Shaping a nanobody against a Pseudomonas protease

The site on membrane-associated Zn-dependent protease 1 from Pseudomonas poses a mixed chemical problem. Its strands present greasy side chains alongside backbone groups that can take hydrogen bonds, while a neighboring helix carries both positive and negative charges. A binder has to accommodate all of these at once, and here the binder is a nanobody of 120 residues.

Target sequence: MQSWAAGELHLNFHMGGSTNGSGFVGGTLINTGDEPVAHSYLVVTLLDAQCRPLRSVMESFDSIAAGQERSFRIAVGSDLKRYRLLSIKGFDAEGFELVAVDDSEAILKAREAEERAYCAQGKRSAAS

Starting nanobody: QVQLQESGGGLVQAGGSLRLSCAASGSTSSIASTDWDRQAPGKQRELVATISSSGNTFYADSVKGRFTISRDNAKNTVYLQMNSLKPEDTAVYYCNAAESLYTFGDDKYWGQGTQVTVSS

Predicted complex (target, then binder):
């Protein structure tokens, strides 16, 4: 019988948060596959008020068992306005790359015009 | 413009339950996410739970399995069901809403907060 059981990494959800002025990117990784995701990482690009890239931050994760969730909180510092997901990667125990998907990507694309308006608004303070 | 009103706080014994409500009014169709944060006296404010407009949720590790965030779209209300409460859960709970998922803090609308006190 030929069946290629594999891990499959999903970034189910991610969002920005702040605690006492210190920002973080939080979210949930889910392995929807039938085998472990032995190693994985996320890279986010931090943006200023005009949505210009400032720097990137990487967070890596140990094994995520089949069907298991992993909540995360990536500390990113203060005085940041926005971020974008740059990369998501997962690997099996032999080091081969697995399917890794940002499940929120369609949502981001659908809201791109609103996000651009948000960025433009940050450049030109609202009169009020 | 979005206005948020929390309710449902109070005094409860350890092991008990409470349900917080966050009613939103104004430009509610623009909300991308609604959060519950909490702040205990002398401590930093921390994120407790988030729900996106698409229904995705996120929880702090300290409350996972005990708290559930949910939304009633017909009432424009987000709930936080808090079970198995501990004295460490004592705090003022704030709801807040953002028009973008990918922003940090300053661009959110905040309610005034509701006190939760868990006695031993």
């Amino acid at each position: 019988m030929q069946s290629w059981a594999a891990g499959e990494l999903h970034l189910n959800f991610h969002m920005g948060g702040s605690t006492n002025g210190s920002g973080f990117v939080g979210g949930t990784l889910i392995n929807t596959g039938d085998e472990p995701v032995a190693h994985s990482y996320l890279v986010v690009t931090l943006l200023d008020a005009q949505c210009r890239p400032l720097r990137s931050v990487m967070e890596s994760f140990d094994s995520i068992a089949a069907g298991q969730e992993r909540s995360f909180r990536i500390a990113v510092g203060s005085d940041l306005k926005r971020y974008r997901l740059l990369s998501i990667k997962g690997f099996d125990a032999e080091g081969f790359e697995l399917v890794a998907v940002d499940d929120s990507e369609a949502i981001l694309k659908a809201r791109e015009a609103e996000e651009r308006a948000y960025c433009a608004q940050g450049k030109r303070s609202a009169a009020s | 413009q979005v206005q948020l009103q929390e309710s449902g706080g109070g005094l409860v014994q350890a092991g008990g339950s409470l349900r917080l409500s966050c009613a939103a009014s104004g430009s509610t169709s623009s909300i991308a996410s609604t959060d519950w944060d909490r702040q205990a006296p002398g401590k930093q404010r921390e994120l407790v739970a988030t729900i996106s407009s698409s229904g995705n949720t996120f929880y702090a590790d300290s409350v996972k399995g005990r708290f559930t965030i949910s939304r009633d779209n017909a009432k424009n209300t987000v709930y936080l069901q808090m079970n198995s409460l501990k004295p460490e859960d004592t705090a003022v709970y704030y709801c807040n809403a953002a028009e973008s998922l990918y922003t940090f803090g300053d661009d959110k609308y905040w309610g005034q907060g509701t006190q939760v006190t868990v006695s031993s």

Residues are numbered sequentially along each chain, not by an antibody scheme. At the start, the nanobody's second binding loop, CDR2, gathers around target Phe13, while CDR3 pairs with the target's strands and reaches the helix. Every structure and every effect on binding described here comes from computation, not from measurement. Each variant is built on, and compared with, the best design so far, called the working design.

1. Q: Nanobody Ser54 grazes target Ile107, and Thr103 lightly meets target Gly16, Gly17, Lys81 and Arg82. Do Ser54 to Gly and Thr103 to Leu give a firmer predicted hold? A: No, a looser one. The variant cannot be placed reliably on the target, so no contacts explain the loss, and neither edit can be singled out. Both are dropped.

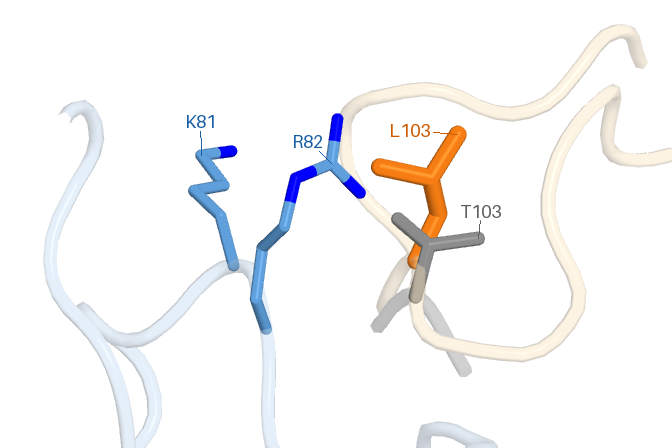
Thr103 to Leu near target Lys81 and Arg82, with the old side chain gray, the new one orange and target residues blue. Dashes in these pictures mark polar contacts in a single prediction; the text follows the consensus of the predictions, so the two can differ.

2. Q: Asp106 in CDR3 forms a salt bridge with target Lys81. How does Asp106 to Tyr change predicted binding? A: It erodes it, and Asp stays. No dependable model of the complex emerges, but a small acid plausibly suits the positive patch at target Lys81 and Arg82 better than a bulky neutral ring.

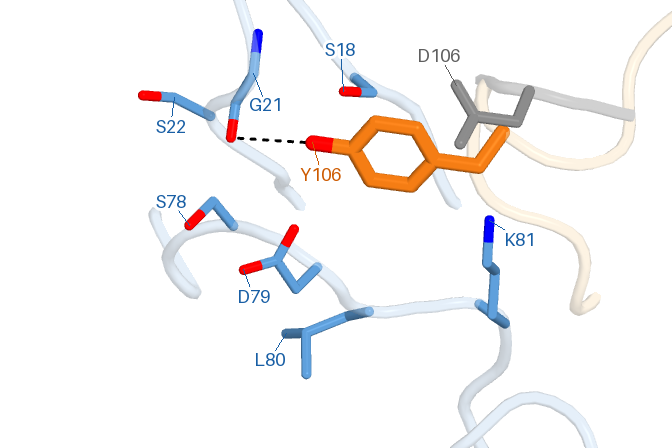
Asp106 to Tyr, with target residues including Asp79, Leu80 and Lys81.

3. Q: Ser52 in CDR2 rests against target Phe13. Does Ser52 to Met make a stronger predicted binder, a weaker one, or no change? A: A stronger one, which becomes the working design. Met52 only brushes target His14 and Met15. Elsewhere, nanobody Ala32 and Leu101 gain packing on the target helix, while Leu101's backbone bond to target Gly16 and Asp106's salt bridge disappear. The gain may reflect this wider resettling, since Met's own contacts hardly explain it.

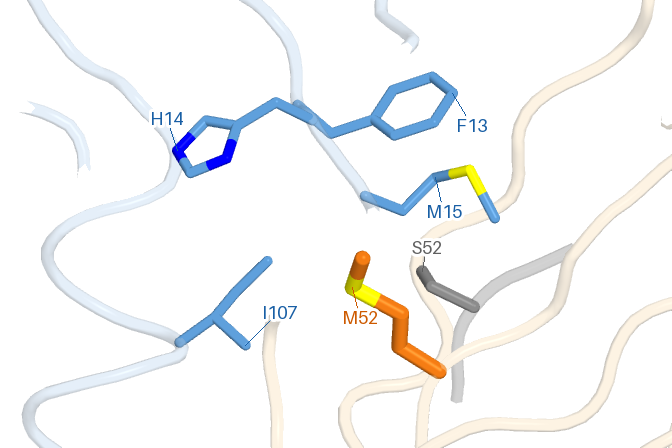
Ser52 to Met beside target Phe13, His14, Met15 and Ile107.

4. Q: In CDR1, Ala32 touches target Arg111, and Ser33 has no steady partner. Is the target expected to be held more firmly after Ala32 to Val and Ser33 to Arg? A: Yes, far more firmly, and both edits are kept. Val32 reaches target Ile107 as well as Arg111. Arg33 lies along target Met15 and hydrogen-bonds to the backbone of target Gly16, with which nanobody Leu101 pairs again. Extra nonpolar surface and a longer polar reach could both help, though their shares are unknown.

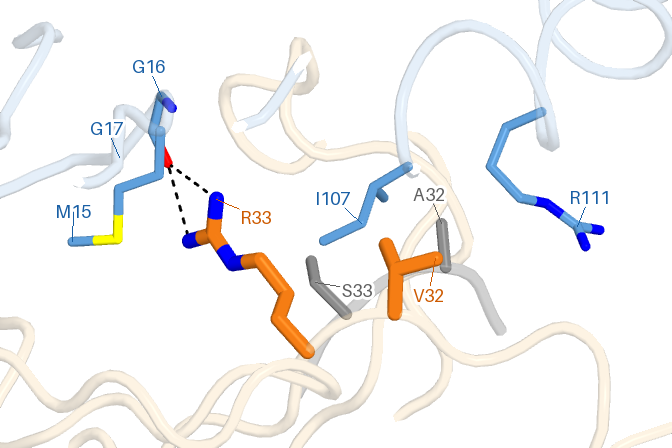
Ala32 to Val and Ser33 to Arg, with target Met15, Gly16, Ile107 and Arg111.

5. Q: Ser30 in CDR1 just skims target Arg111. What does Ser30 to Trp do to binding in the model? A: It erodes it sharply, so the edit is discarded. The large ring makes only glancing contact with target Arg111 and Glu114, and nanobody Asp106 regains its bridge to target Lys81. An aromatic slab may have little to offer this charged spot, but the contacts do not explain so large a loss.

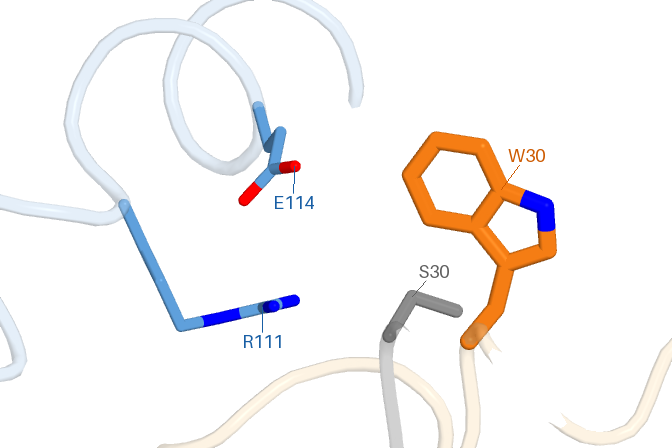
Ser30 to Trp near target Arg111 and Glu114.

6. Q: Thr50 in CDR2 sits against target Met15. Where does Thr50 to Trp fall: stronger, weaker or unchanged? A: It is predicted to be a much weaker binder, and Thr stays. The variant finds no trustworthy position on the target. A likely reading is that the space beside target Met15 cannot take a double ring.

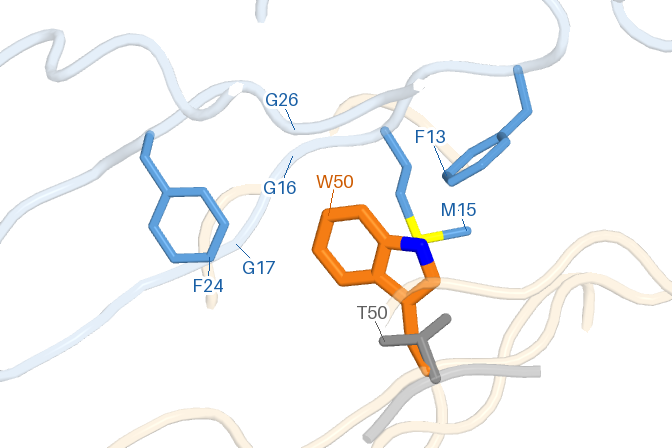
Thr50 to Trp among target residues including Phe13, Met15 and Phe24.

7. Q: Nanobody Met52 now contacts target Phe13 and Met15, and Thr57 grazes that same Phe13. Nanobody Asp107 forms a salt bridge with target Arg82 and leans on target Tyr118. Do Met52 to Tyr, Thr57 to Ile and Asp107 to Gln tighten the predicted hold? A: No, they loosen it greatly, and none is kept. The modelled arrangement is too uncertain to read. Removing a charge pair or crowding CDR2 could each be responsible.

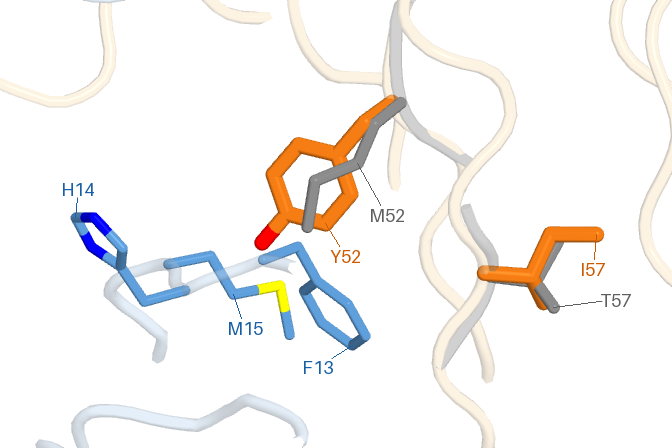
Met52 to Tyr and Thr57 to Ile, laid onto the earlier design's pose, with target Phe13, His14 and Met15.

8. Q: Nanobody Ser30 and Glu99 each brush target Arg111, while Phe58 lies against target Phe13, Met15, Gly26 and Arg73. How do Ser30 to Arg, Phe58 to Tyr and Glu99 to Lys change computed binding? A: They boost it, and all three join the working design. Arg30 forms a salt bridge with target Glu114 and hydrogen bonds with target Ala110 and Arg111, despite the latter's like charge. Lys99 meets target Glu114, and Tyr58 hydrogen-bonds to target Arg73. Positive charge near the helix's acids may be what helps, although this variant isolates no edit.

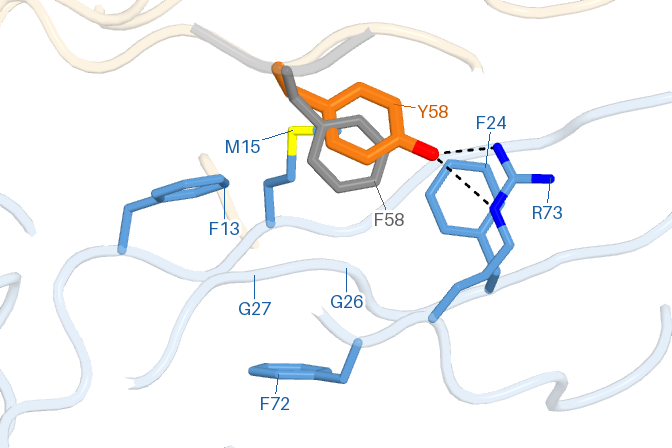
Phe58 to Tyr, with target residues including Phe13, Met15, Phe24 and Arg73.

9. Q: Asn56 in CDR2 rests on target Phe13. Is the binder stronger, weaker or the same with Asn56 to Lys? A: Far weaker, by prediction, so Asn remains. Lys56 leaves the ring to touch target Asn12 and hydrogen-bond with it. A long, charged side chain may fit this spot poorly, and new hydrogen bonds need not repay the cost of drawing a charge away from water.

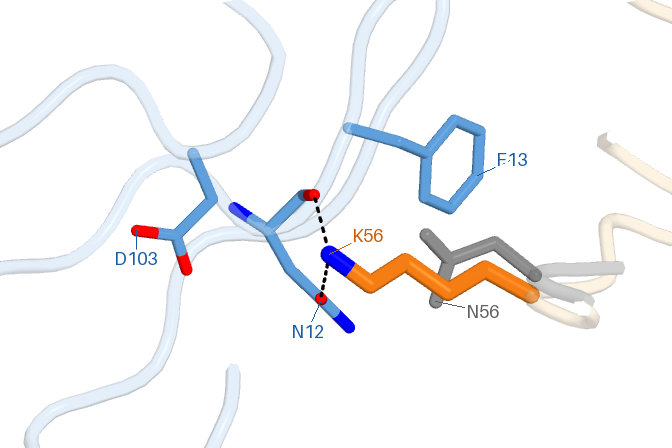
Asn56 to Lys near target Asn12, Phe13 and Asp103.

10. Q: In CDR3, Ser100 hydrogen-bonds to target Glu115. Nanobody Tyr102 pairs backbones with target Tyr83 and nestles among target Tyr83, Arg84, Leu108 and Glu115. Do Ser100 to Met and Tyr102 to Arg give a firmer modelled grip? A: No, a much looser one, and both are dropped. Met100 trades the hydrogen bond for packing along the helix, and Arg102 forms a salt bridge with target Glu115. However, nanobody Leu101 and Thr103 lose their bonds to target Gly16 and Arg82, respectively, suggesting that the longer side chains unsettle the loop.

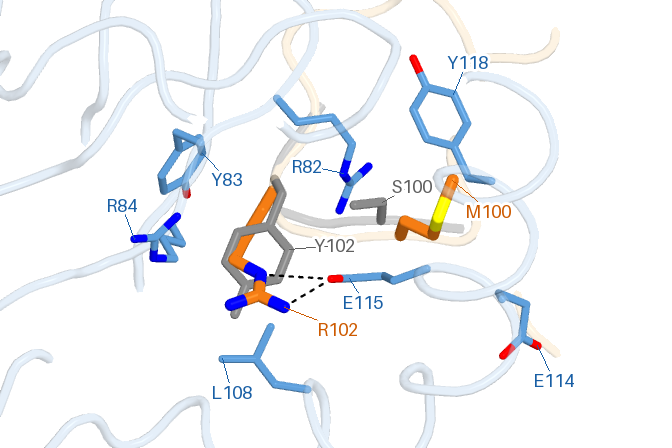
Ser100 to Met and Tyr102 to Arg, with target residues including Tyr83, Glu115 and Tyr118.

11. Q: Nanobody Ser53 skims target Ile107, and Tyr102 lies between the target's Tyr83 strand and its helix. What do Ser53 to Pro and Tyr102 to Asp do to predicted binding? A: They erode it severely, and neither is kept. Pro53 has no lasting contact. Asp102 forms salt bridges with target Arg82 and Arg84, but leaves target Leu108 and sits near negative Glu115. Nanobody Ser100 and Arg30 also lose helix contacts. Repulsion and lost packing may outweigh the bridges, though proline could also strain CDR2.

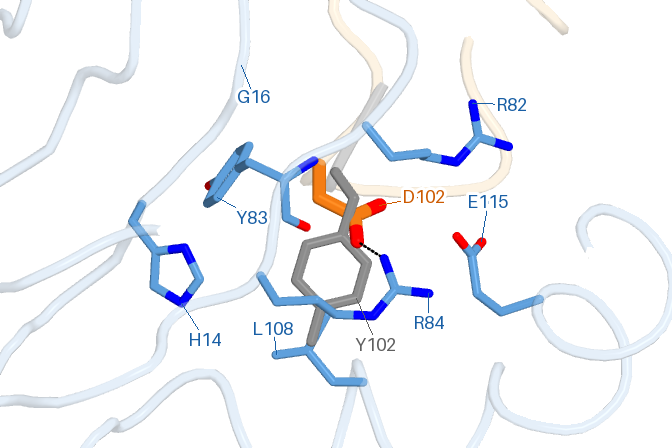
Tyr102 to Asp, with target residues including Arg82, Arg84, Leu108 and Glu115.

12. Q: Nanobody Tyr58 hydrogen-bonds to target Arg73, and Leu101 pairs with target Gly16 and touches target Leu108. Nanobody Phe104 sits in a pocket that includes target Phe24, Val25, Val76, Leu80 and Tyr83. Do Tyr58 to Phe, Leu101 to Tyr and Phe104 to Val rank as stronger, weaker or unchanged? A: Predicted binding is weaker, and the working design stands. Phe58 loses the hydrogen bond, while Tyr101 swaps its Gly16 pairing for bonds to target His14, Ser104 and Glu115. Val104 reaches only target Gly17, Leu80 and Lys81. An underfilled pocket is a plausible cause, but is not tested alone.

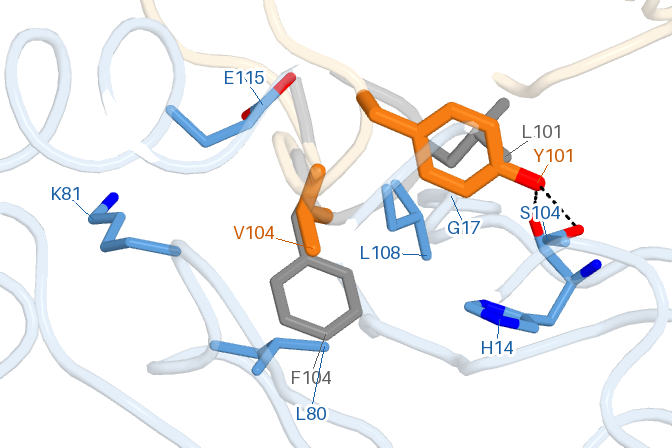
Phe104 to Val and Leu101 to Tyr, with target residues including His14, Leu80, Lys81 and Ser104.

13. Q: Nanobody Asn56 touches target Phe13, and Tyr58 covers target Phe13, Met15 and Phe24 while bonding to Arg73. Is the target held more firmly with Asn56 to Arg and Tyr58 to His? A: No, far less firmly in the prediction, so both are discarded. Arg56 keeps target Phe13 and adds Asn12, while His58 loses target Phe24. Nanobody Tyr102 also loses its backbone pairing. The result fits a dislike of long positive side chains at position 56, though the smaller ring at 58 may contribute.

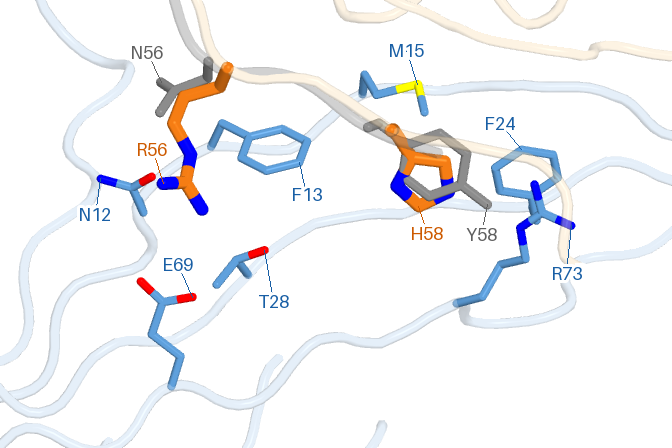
Asn56 to Arg and Tyr58 to His, with target residues including Asn12, Phe13, Phe24 and Arg73.

14. Q: Nanobody Tyr58 combines ring packing with a hydrogen bond to target Arg73. How does Tyr58 to Phe alone change computed binding? A: It leaves it about as it is, and Tyr stays. Phe58 loses the bond but still covers target Phe13, Met15 and Phe24, and adds Gly26. The ring seems to matter more than its hydroxyl, so the gain in variant 8 probably comes from nanobody Arg30, Lys99 or both.

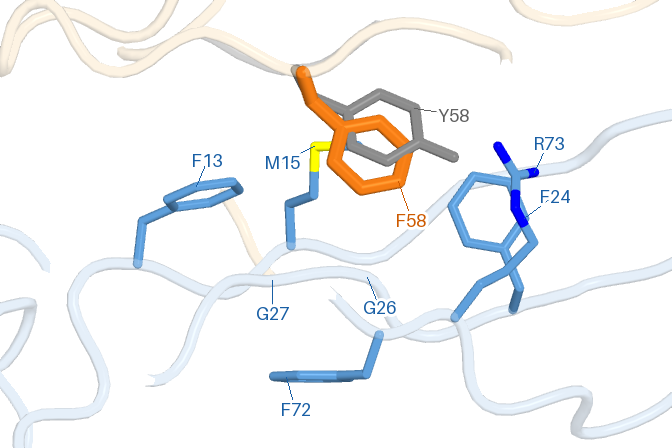
Tyr58 to Phe, with target residues including Phe13, Met15, Phe24 and Arg73.

15. Q: Nanobody Met52 leans on target Phe13. Does Met52 to Ser, which restores the starting residue, make the binder stronger, weaker or no different? A: Stronger, the model predicts, and the edit is kept. Ser52 still touches target Phe13, which nanobody Thr50 and Leu101 now reach too, and Tyr58 gains target Gly26. The smaller residue may let its neighbors settle closer. Since Met is favored in variant 3, the preference here appears to depend on the edits made in between.

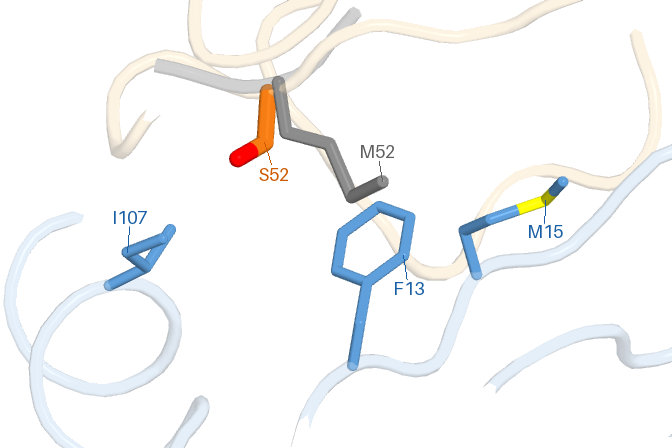
Met52 to Ser beside target Phe13, Met15 and Ile107.

16. Q: Nanobody Tyr102 pairs with target Tyr83 and also contacts target Arg84, Leu108 and Glu115. Does Tyr102 to Phe firm up the predicted hold? A: No, it is about as firm as before, and Tyr remains. Phe102 keeps the same packing and backbone bond, which suggests that the hydroxyl adds little.

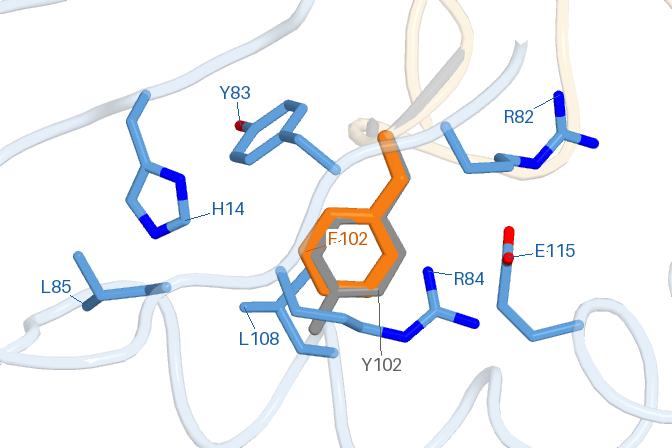
Tyr102 to Phe, with target residues including Tyr83, Arg84, Leu108 and Glu115.

The best design overall is variant 15, which carries Ser30 to Arg, Ala32 to Val, Ser33 to Arg, Phe58 to Tyr and Glu99 to Lys. It is predicted to bind far better than the start, and its interface is modelled with confidence.

Final nanobody: QVQLQESGGGLVQAGGSLRLSCAASGSTSRIVRTDWDRQAPGKQRELVATISSSGNTYYADSVKGRFTISRDNAKNTVYLQMNSLKPEDTAVYYCNAAKSLYTFGDDKYWGQGTQVTVSS

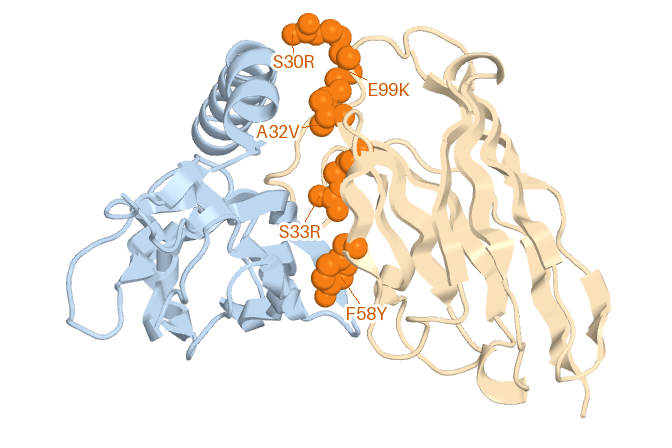
The whole final complex, with the target pale blue, the nanobody pale orange and side chains that differ from the start as orange spheres.

For this target, the predictions favor a CDR3 that combines backbone pairing with nonpolar packing. Nanobody Leu101 and Tyr102 pair with target Gly16 and Tyr83, and Phe104 fills the greasy pocket. Either Tyr or Phe serves at binder position 102, as it does at 58 over target Met15 and Phe24. Around this core, nanobody Ser100 bonds to target Glu115, and the acids at binder positions 106 and 107 meet target Arg82.

The largest predicted gain comes from CDR1, with Val32 against the helix and Arg33 reaching the strand backbone, tested as a pair. Positive residues at binder positions 30 and 99, facing target Glu114, also appear welcome. Around target Phe13, the final design favors a compact CDR2 with Thr50, Ser52 and Asn56.

On the binder, the predictions disfavor Trp at 30 or 50, Lys at 56 and Tyr at 106. With less certainty, because the edits come in groups, they also argue against a charge at 102, a small residue at 104 and removing the acid at 107. Across these variants, new salt bridges and hydrogen bonds seem most useful when they leave the central packing and backbone pairing intact.